The target was histone H2A from Nephilidae: MPGKTKKKLSKYEKYLRHKNIAIDWVRNNLKEIIKGDVDHETALYMASVLDYAIAEVVEVSNEIANARHSPSGVIEVEDIKATLDLDLELHQLFETCMIIYEMWRYYDSM

The starting design was a 65-residue minibinder: MIKLKITPEQAEEAAKAAEEKQKDKIKFLREDMGVDNGVSKEAEDEVIKHIQPVLVVLTGLLLAS

The two are predicted to dock like this:
């Protein structure tokens, strides 16, 4: 069998591989900060939220770029901003998290 | 108020360390989910700018429980 052969992963296998990479990232990065292990369910939940937020932003912004017949052929910053104006769940998620983060920093500094 | 095991500075460090992973995830989703368009560098940075607070807050809240 000459040459290098890349295995073609099914769509399901690609999804699982990507999801497992995100879980491993969460566990590895947080273990050093808390000096302890992060359980699998916590890592899965965080990875799932990350997947949801990024996937939704990319999918909606792609639809917006297509609707305006993007002259550059790519998703631009304006498409991201329009997505956040149109998708109320994403808007509320990002705004709520920004507010909580600002409150957390304020109380921690006291 | 929930007592958190980590500081916001520690959560920010974790979220910043994840920045390249977020860029990889954007690329993965484009390639595997049939998104027709590429994503400009500036748009990629805009996505990450909004995702970072989500990661910071989730890191703090989930580790507090």

The site was mostly helical and largely hydrophobic. The binder's N-terminal segment and the start of helix 1 lay against target Trp104, and the rest of that helix ran past target Trp25, His18 and Ile54. A connecting loop hydrogen-bonded to target Asn62, Asn66 and Ile75, while helix 2 covered target Ile80, Phe94, Cys97 and Tyr101. All structures and binding effects described here were computed, and none was measured.

The first step, F28R+M33Q, had a negative effect on predicted binding. Binder Phe28 in helix 1 had rested against target Lys14, Tyr15 and His18, and loop residue Met33 against target Glu59. The variant could not be placed reliably, so neither change could be singled out.

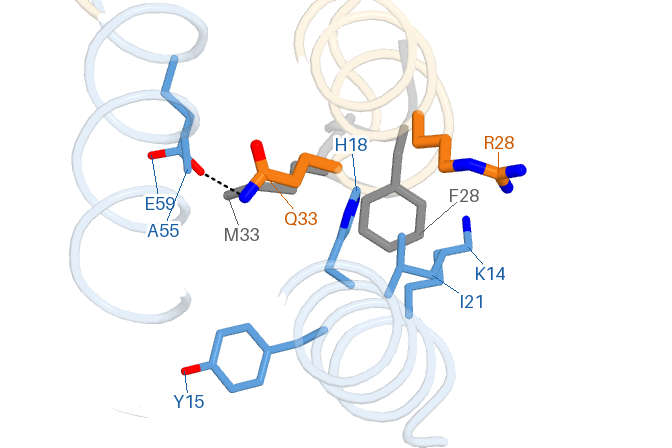
F28R+M33Q near target Tyr15, His18 and Glu59, with old side chains gray, new ones orange and target residues blue. Only one of the repeated predictions is pictured each time, with dashes for its possible hydrogen bonds; the text goes by what most predictions agree on, which may be fewer bonds.

With A43L in place, the modelled target was engaged far worse than by the working design. Binder Ala43 in helix 2 had fitted against target Ile75, Glu76 and Ile80. No dependable pose emerged with leucine, suggesting little room for a larger side chain.

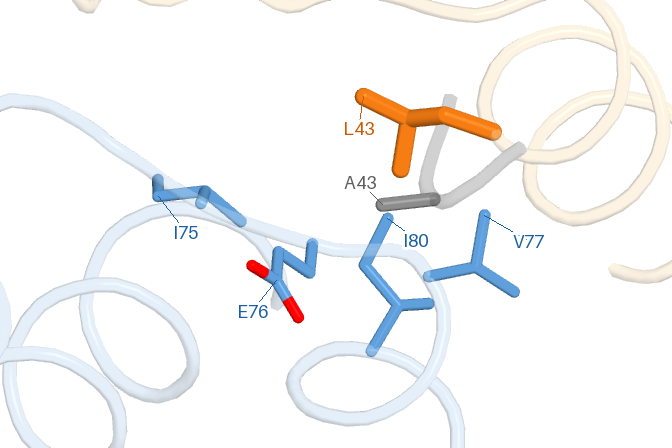
A43L beside target Ile75, Glu76, Val77 and Ile80.

E12L left the binder predicted to stick about as before. Glu12 in helix 1 had a hydrogen bond to target Tyr101 and a salt bridge to target Arg105, whereas leucine only grazed Tyr101. Those polar links appeared dispensable, and the starting design was retained.

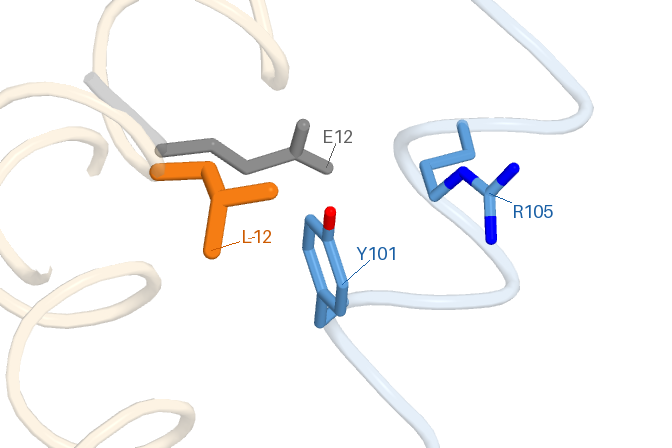
E12L beside target Tyr101 and Arg105.

According to the prediction, K25Y+H50R bound better, and it became the working design. In helix 1, Tyr25 gave up the lysine's salt bridge to target Asp51 but kept contact with His18, Asp51 and Ile54 and added Ala55. In helix 2, Arg50 met target Leu84 and Phe94, as histidine had. The ring's broader packing may have helped, although neither change was tested alone.

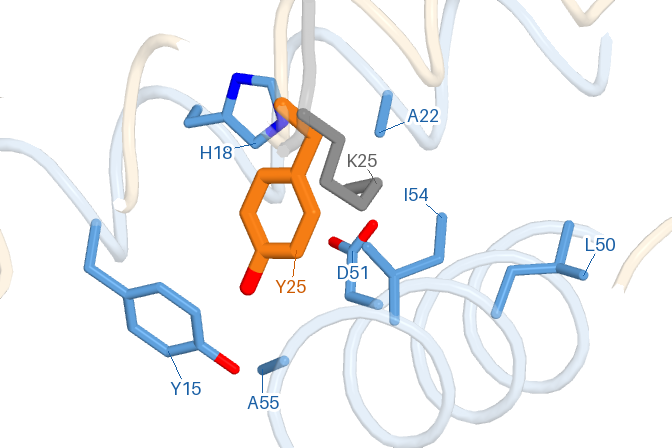
K25Y among target His18, Asp51, Ile54 and Ala55.

For A11F+D32Q, computed binding was lower. Both lay in helix 1. Phe11 extended the alanine's contact with target Trp104 to Tyr101 and Arg105, while Gln32 lost the aspartate's salt bridge to target Lys14. The pose shifted, and binder Ala18 left target Trp25. Added bulk or lost charge could have been responsible.

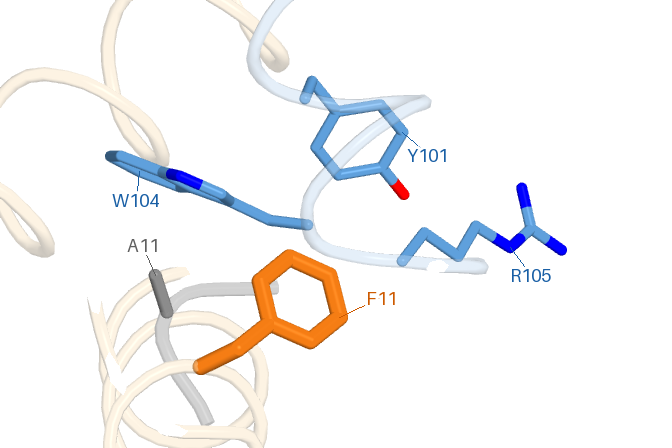
A11F near target Tyr101, Trp104 and Arg105, with the old binder overlaid on the new pose.

The modelled complex with P53I bound far more tightly, and the change was kept. Binder Pro53 in helix 2 had touched target Met98 and Tyr101, and isoleucine also reached Cys97. It probably filled this hydrophobic patch better, and removing a mid-helix proline may have steadied the helix.

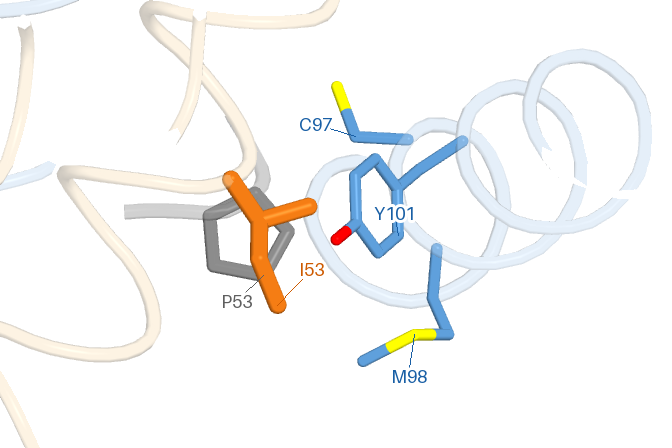
P53I against target Cys97, Met98 and Tyr101.

The predicted effect of I26F+M33E was strongly negative. In helix 1, Phe26 packed against target Ile54 and Val58, where isoleucine had only brushed Ile54. Glu33, however, lost the methionine's contacts with target Ala55, Val58 and Glu59. Repulsion from Glu59 was plausible, but crowding by the ring could not be excluded.

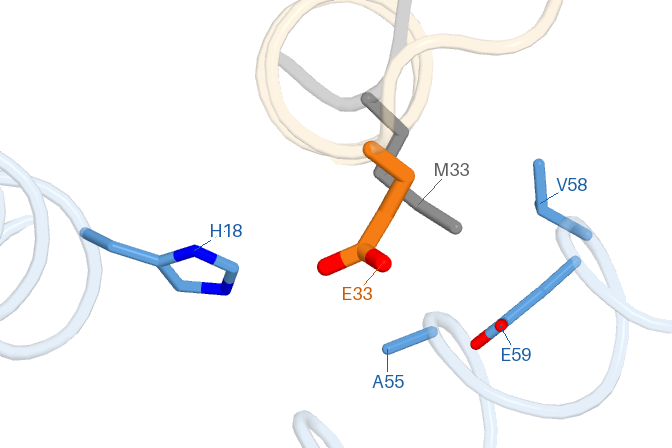
M33E near target Ala55, Val58 and Glu59.

With L4D, modelled engagement was far worse. Leu4 in the binder's N-terminal segment had lain against target Trp104, and aspartate found no stable partner. A short, charged side chain was probably a poor cover for the indole ring.

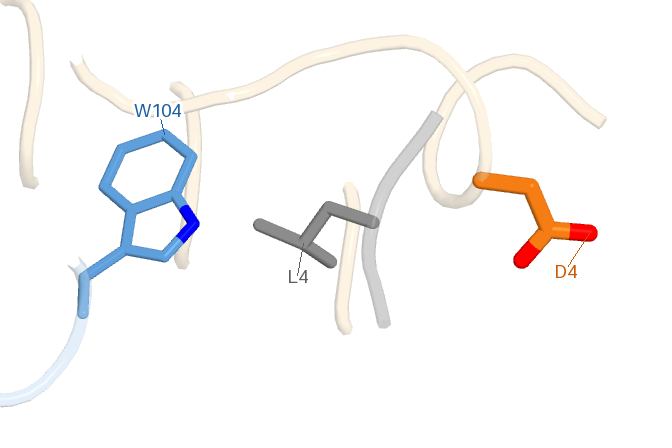
L4D beside target Trp104.

E9D was predicted to make the binder stick less tightly. In helix 1, Asp9 kept the glutamate's salt bridge to target Arg105 and no longer sat close to the like-charged target Asp108. These contacts did not explain the decline.

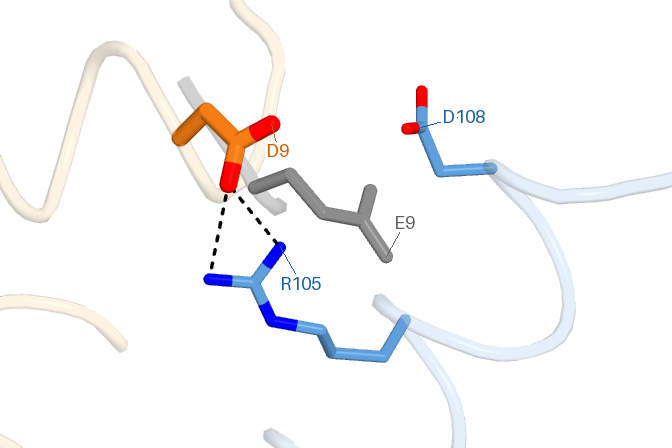
E9D near target Arg105 and Asp108.

The L4I+R50A variant bound far worse in the prediction. Binder Ile4 still touched target Trp104, while Ala50 kept target Phe94 but lost the arginine's contact with Leu84. Position 50 may have needed a longer side chain, though the branched isoleucine could also have contributed.

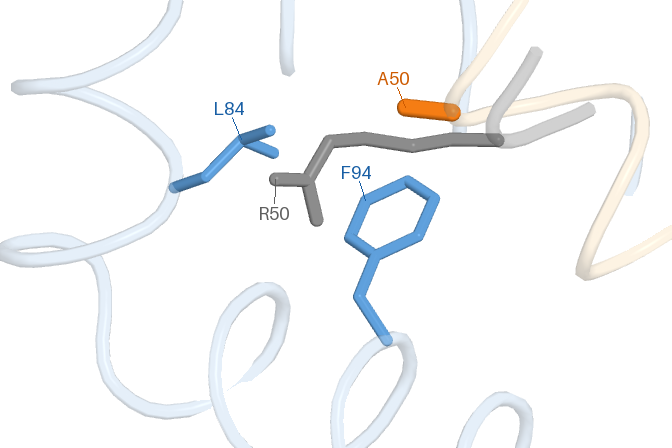
R50A beside target Leu84 and Phe94.

For P8G, predicted binding was much lower. Pro8, early in binder helix 1, had packed against target Trp104, Arg105 and Asp108, whereas glycine scarcely reached Asp108. The ring had probably supplied both contact surface and rigidity.

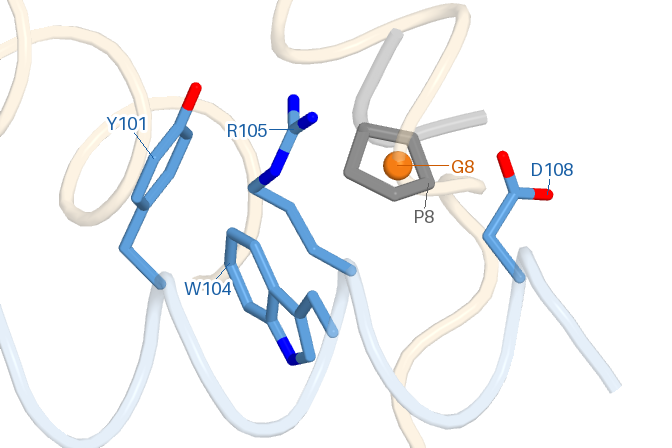
P8G near target Trp104, Arg105 and Asp108.

The computed complex with E9K+A14S+V35R+L55I bound less tightly. Binder Lys9 lost the salt bridge to target Arg105, and Ser14 stayed against target Ile33. In the loop, Arg35 kept target Asn62 and gained a salt bridge to Glu59. In helix 2, Ile55 kept target Leu50 and exchanged Asn29 for Trp25. The decline could not be assigned to any one change.

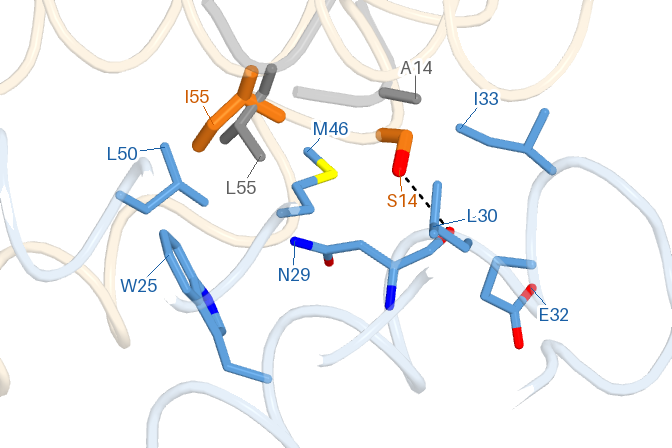
A14S and L55I near target Trp25, Asn29, Ile33 and Leu50.

M33Q alone had a positive effect on predicted binding and was carried forward. Like methionine, the glutamine packed against target Val58 and Glu59, but it also hydrogen-bonded to the backbone at Ala55 and Glu59. A neutral amide could donate such bonds, unlike the glutamate tried earlier. This cast suspicion on F28R in the first step, although the background had since changed.

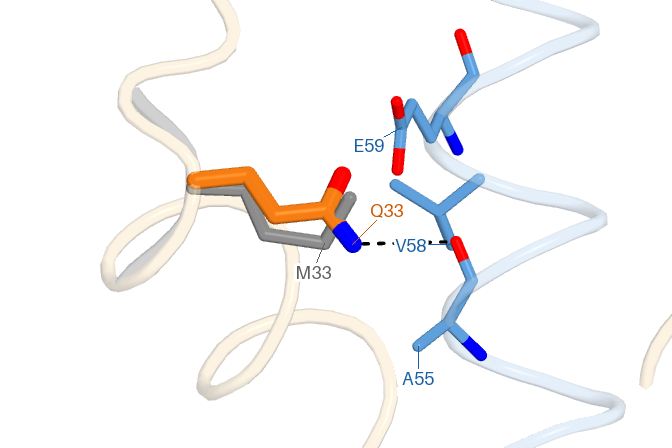
M33Q beside target Ala55, Val58 and Glu59.

With D36E in place, the target was predicted to be engaged far worse. Asp36 in the binder loop had only skimmed target Asn62, and glutamate made no lasting contact. Distant links were lost, including binder Glu9 to target Arg105, but the local contacts did not account for so large a drop.

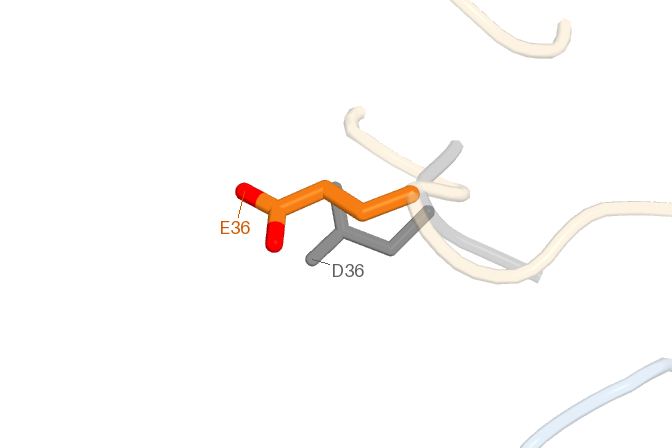
D36E, with no target residue close enough to be drawn.

A14M+V57Y made the modelled binder stick much less tightly. Met14 in helix 1 added target Leu30 to the alanine's contact with Ile33. Tyr57 in helix 2 kept target Cys97 and Ile100 but lost Tyr101. Either larger side chain may have overfilled its space.

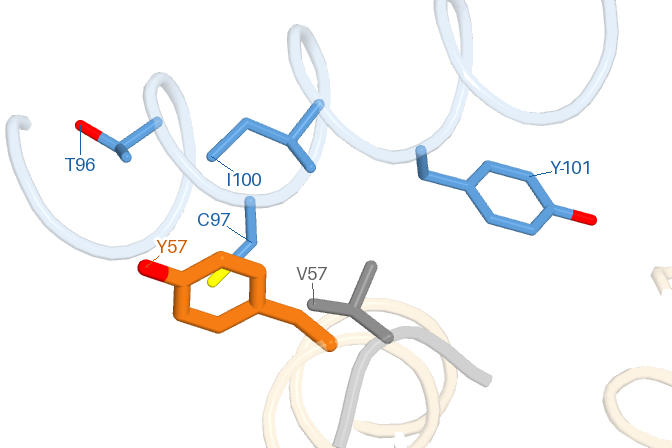
V57Y near target Cys97, Ile100 and Tyr101.

According to the prediction, A18V+Y25W+F28P+E42D bound far worse. Binder Val18 met target Asn29 more fully, and Asp42, like the glutamate, hardly touched target Val77. Tryptophan at binder position 25 reached target Val26 and Leu50 but lost the tyrosine's hydrogen bond to Asp51. Pro28 gave up most of the phenylalanine's packing on target His18 and Ile21 and may have distorted helix 1, though its share was not isolated.

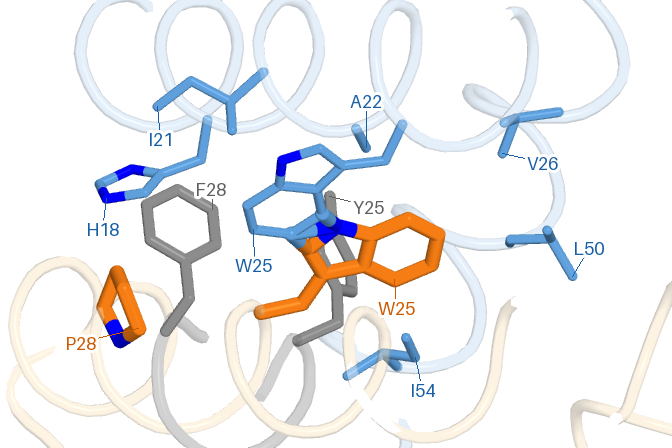
Y25W and F28P near target His18, Ile21, Leu50 and Ile54.

For P8K, computed binding was much lower. The lysine touched target Tyr101 and Trp104 but lost the proline's contacts with Arg105 and Asp108. Binder Lys3 and Thr7 also left target Asp108, suggesting that proline had helped position this end of the chain.

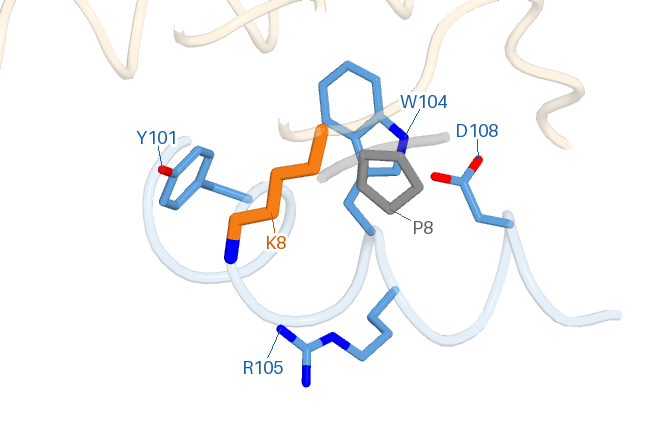
P8K near target Tyr101, Trp104, Arg105 and Asp108.

The complex with P8K+E13L+K21Y+Q33M was predicted to bind more tightly, and all of these changes were kept. Binder Lys21 had contacted target Trp25 and Asn28, whereas Tyr21 packed against target Ala22, Trp25, Leu50 and Ile54 and hydrogen-bonded to Asp51. Leu13 reached target Ile33, where glutamate had lacked a stable partner. The restored Met33 left target Ala55, Val58 and Glu59 for Lys11, Lys14 and Tyr15, and Lys8 only grazed target Trp104. Since P8K alone had been unfavorable, the new packing by Tyr21 and Leu13 was a likely but unproven source of the gain.

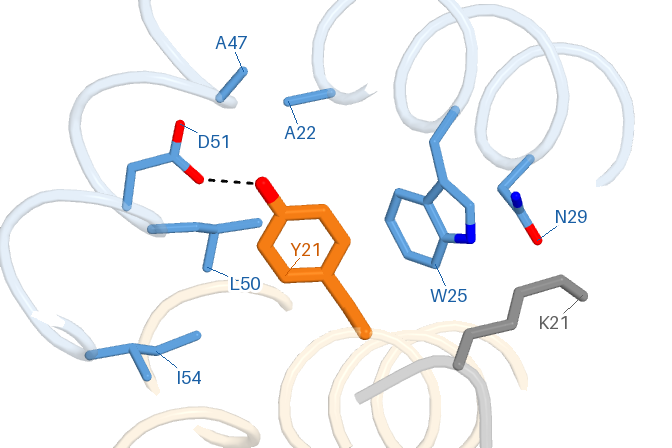
K21Y among target Ala22, Trp25, Leu50, Asp51 and Ile54.

This last variant was the best overall. It carried P8K+E13L+K21Y+K25Y+H50R+P53I, had a confidently modelled interface and was predicted to bind far better than the starting design.

Its sequence was: MIKLKITKEQAELAAKAAEEYQKDYIKFLREDMGVDNGVSKEAEDEVIKRIQIVLVVLTGLLLAS

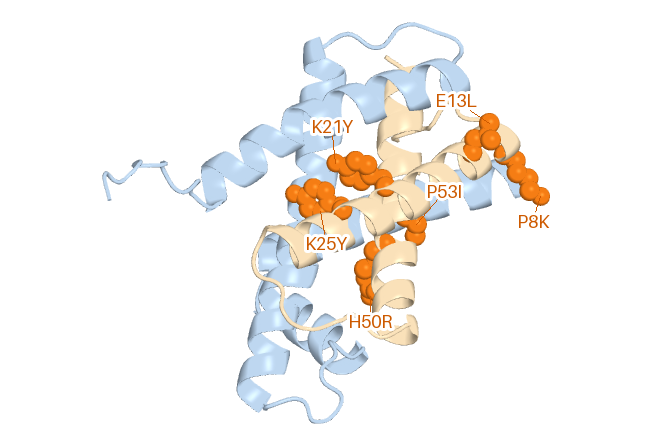
The final complex, with the target pale blue, the binder pale orange and side chains differing from the start as orange spheres.

Overall, the predictions favored hydrophobic coverage of the target's helices. The clearest case was isoleucine at binder position 53, against target Cys97, Met98 and Tyr101. Tyrosines at binder positions 21 and 25, around target Ile54 and Asp51, leucine at 13 and arginine at 50 were favored only in combinations. The best design also retained Leu4 against target Trp104, Phe28 against target Tyr15 and His18, a small Ala43, a compact Val57, and loop hydrogen bonds to target Asn62, Asn66 and Ile75. Positions 8 and 33 depended on context: proline and glutamine, respectively, were preferred in single changes, yet lysine and methionine appeared in the best design.

The predictions disfavored aspartate at binder position 4, glycine at 8, leucine at 43, and even the conservative acid swaps at 9 and 36. Combinations that enlarged positions 11 or 57, shortened 50, removed the ring at 28 or made 33 acidic also fared worse. Extra contacts or a new salt bridge did not by themselves ensure better predicted binding.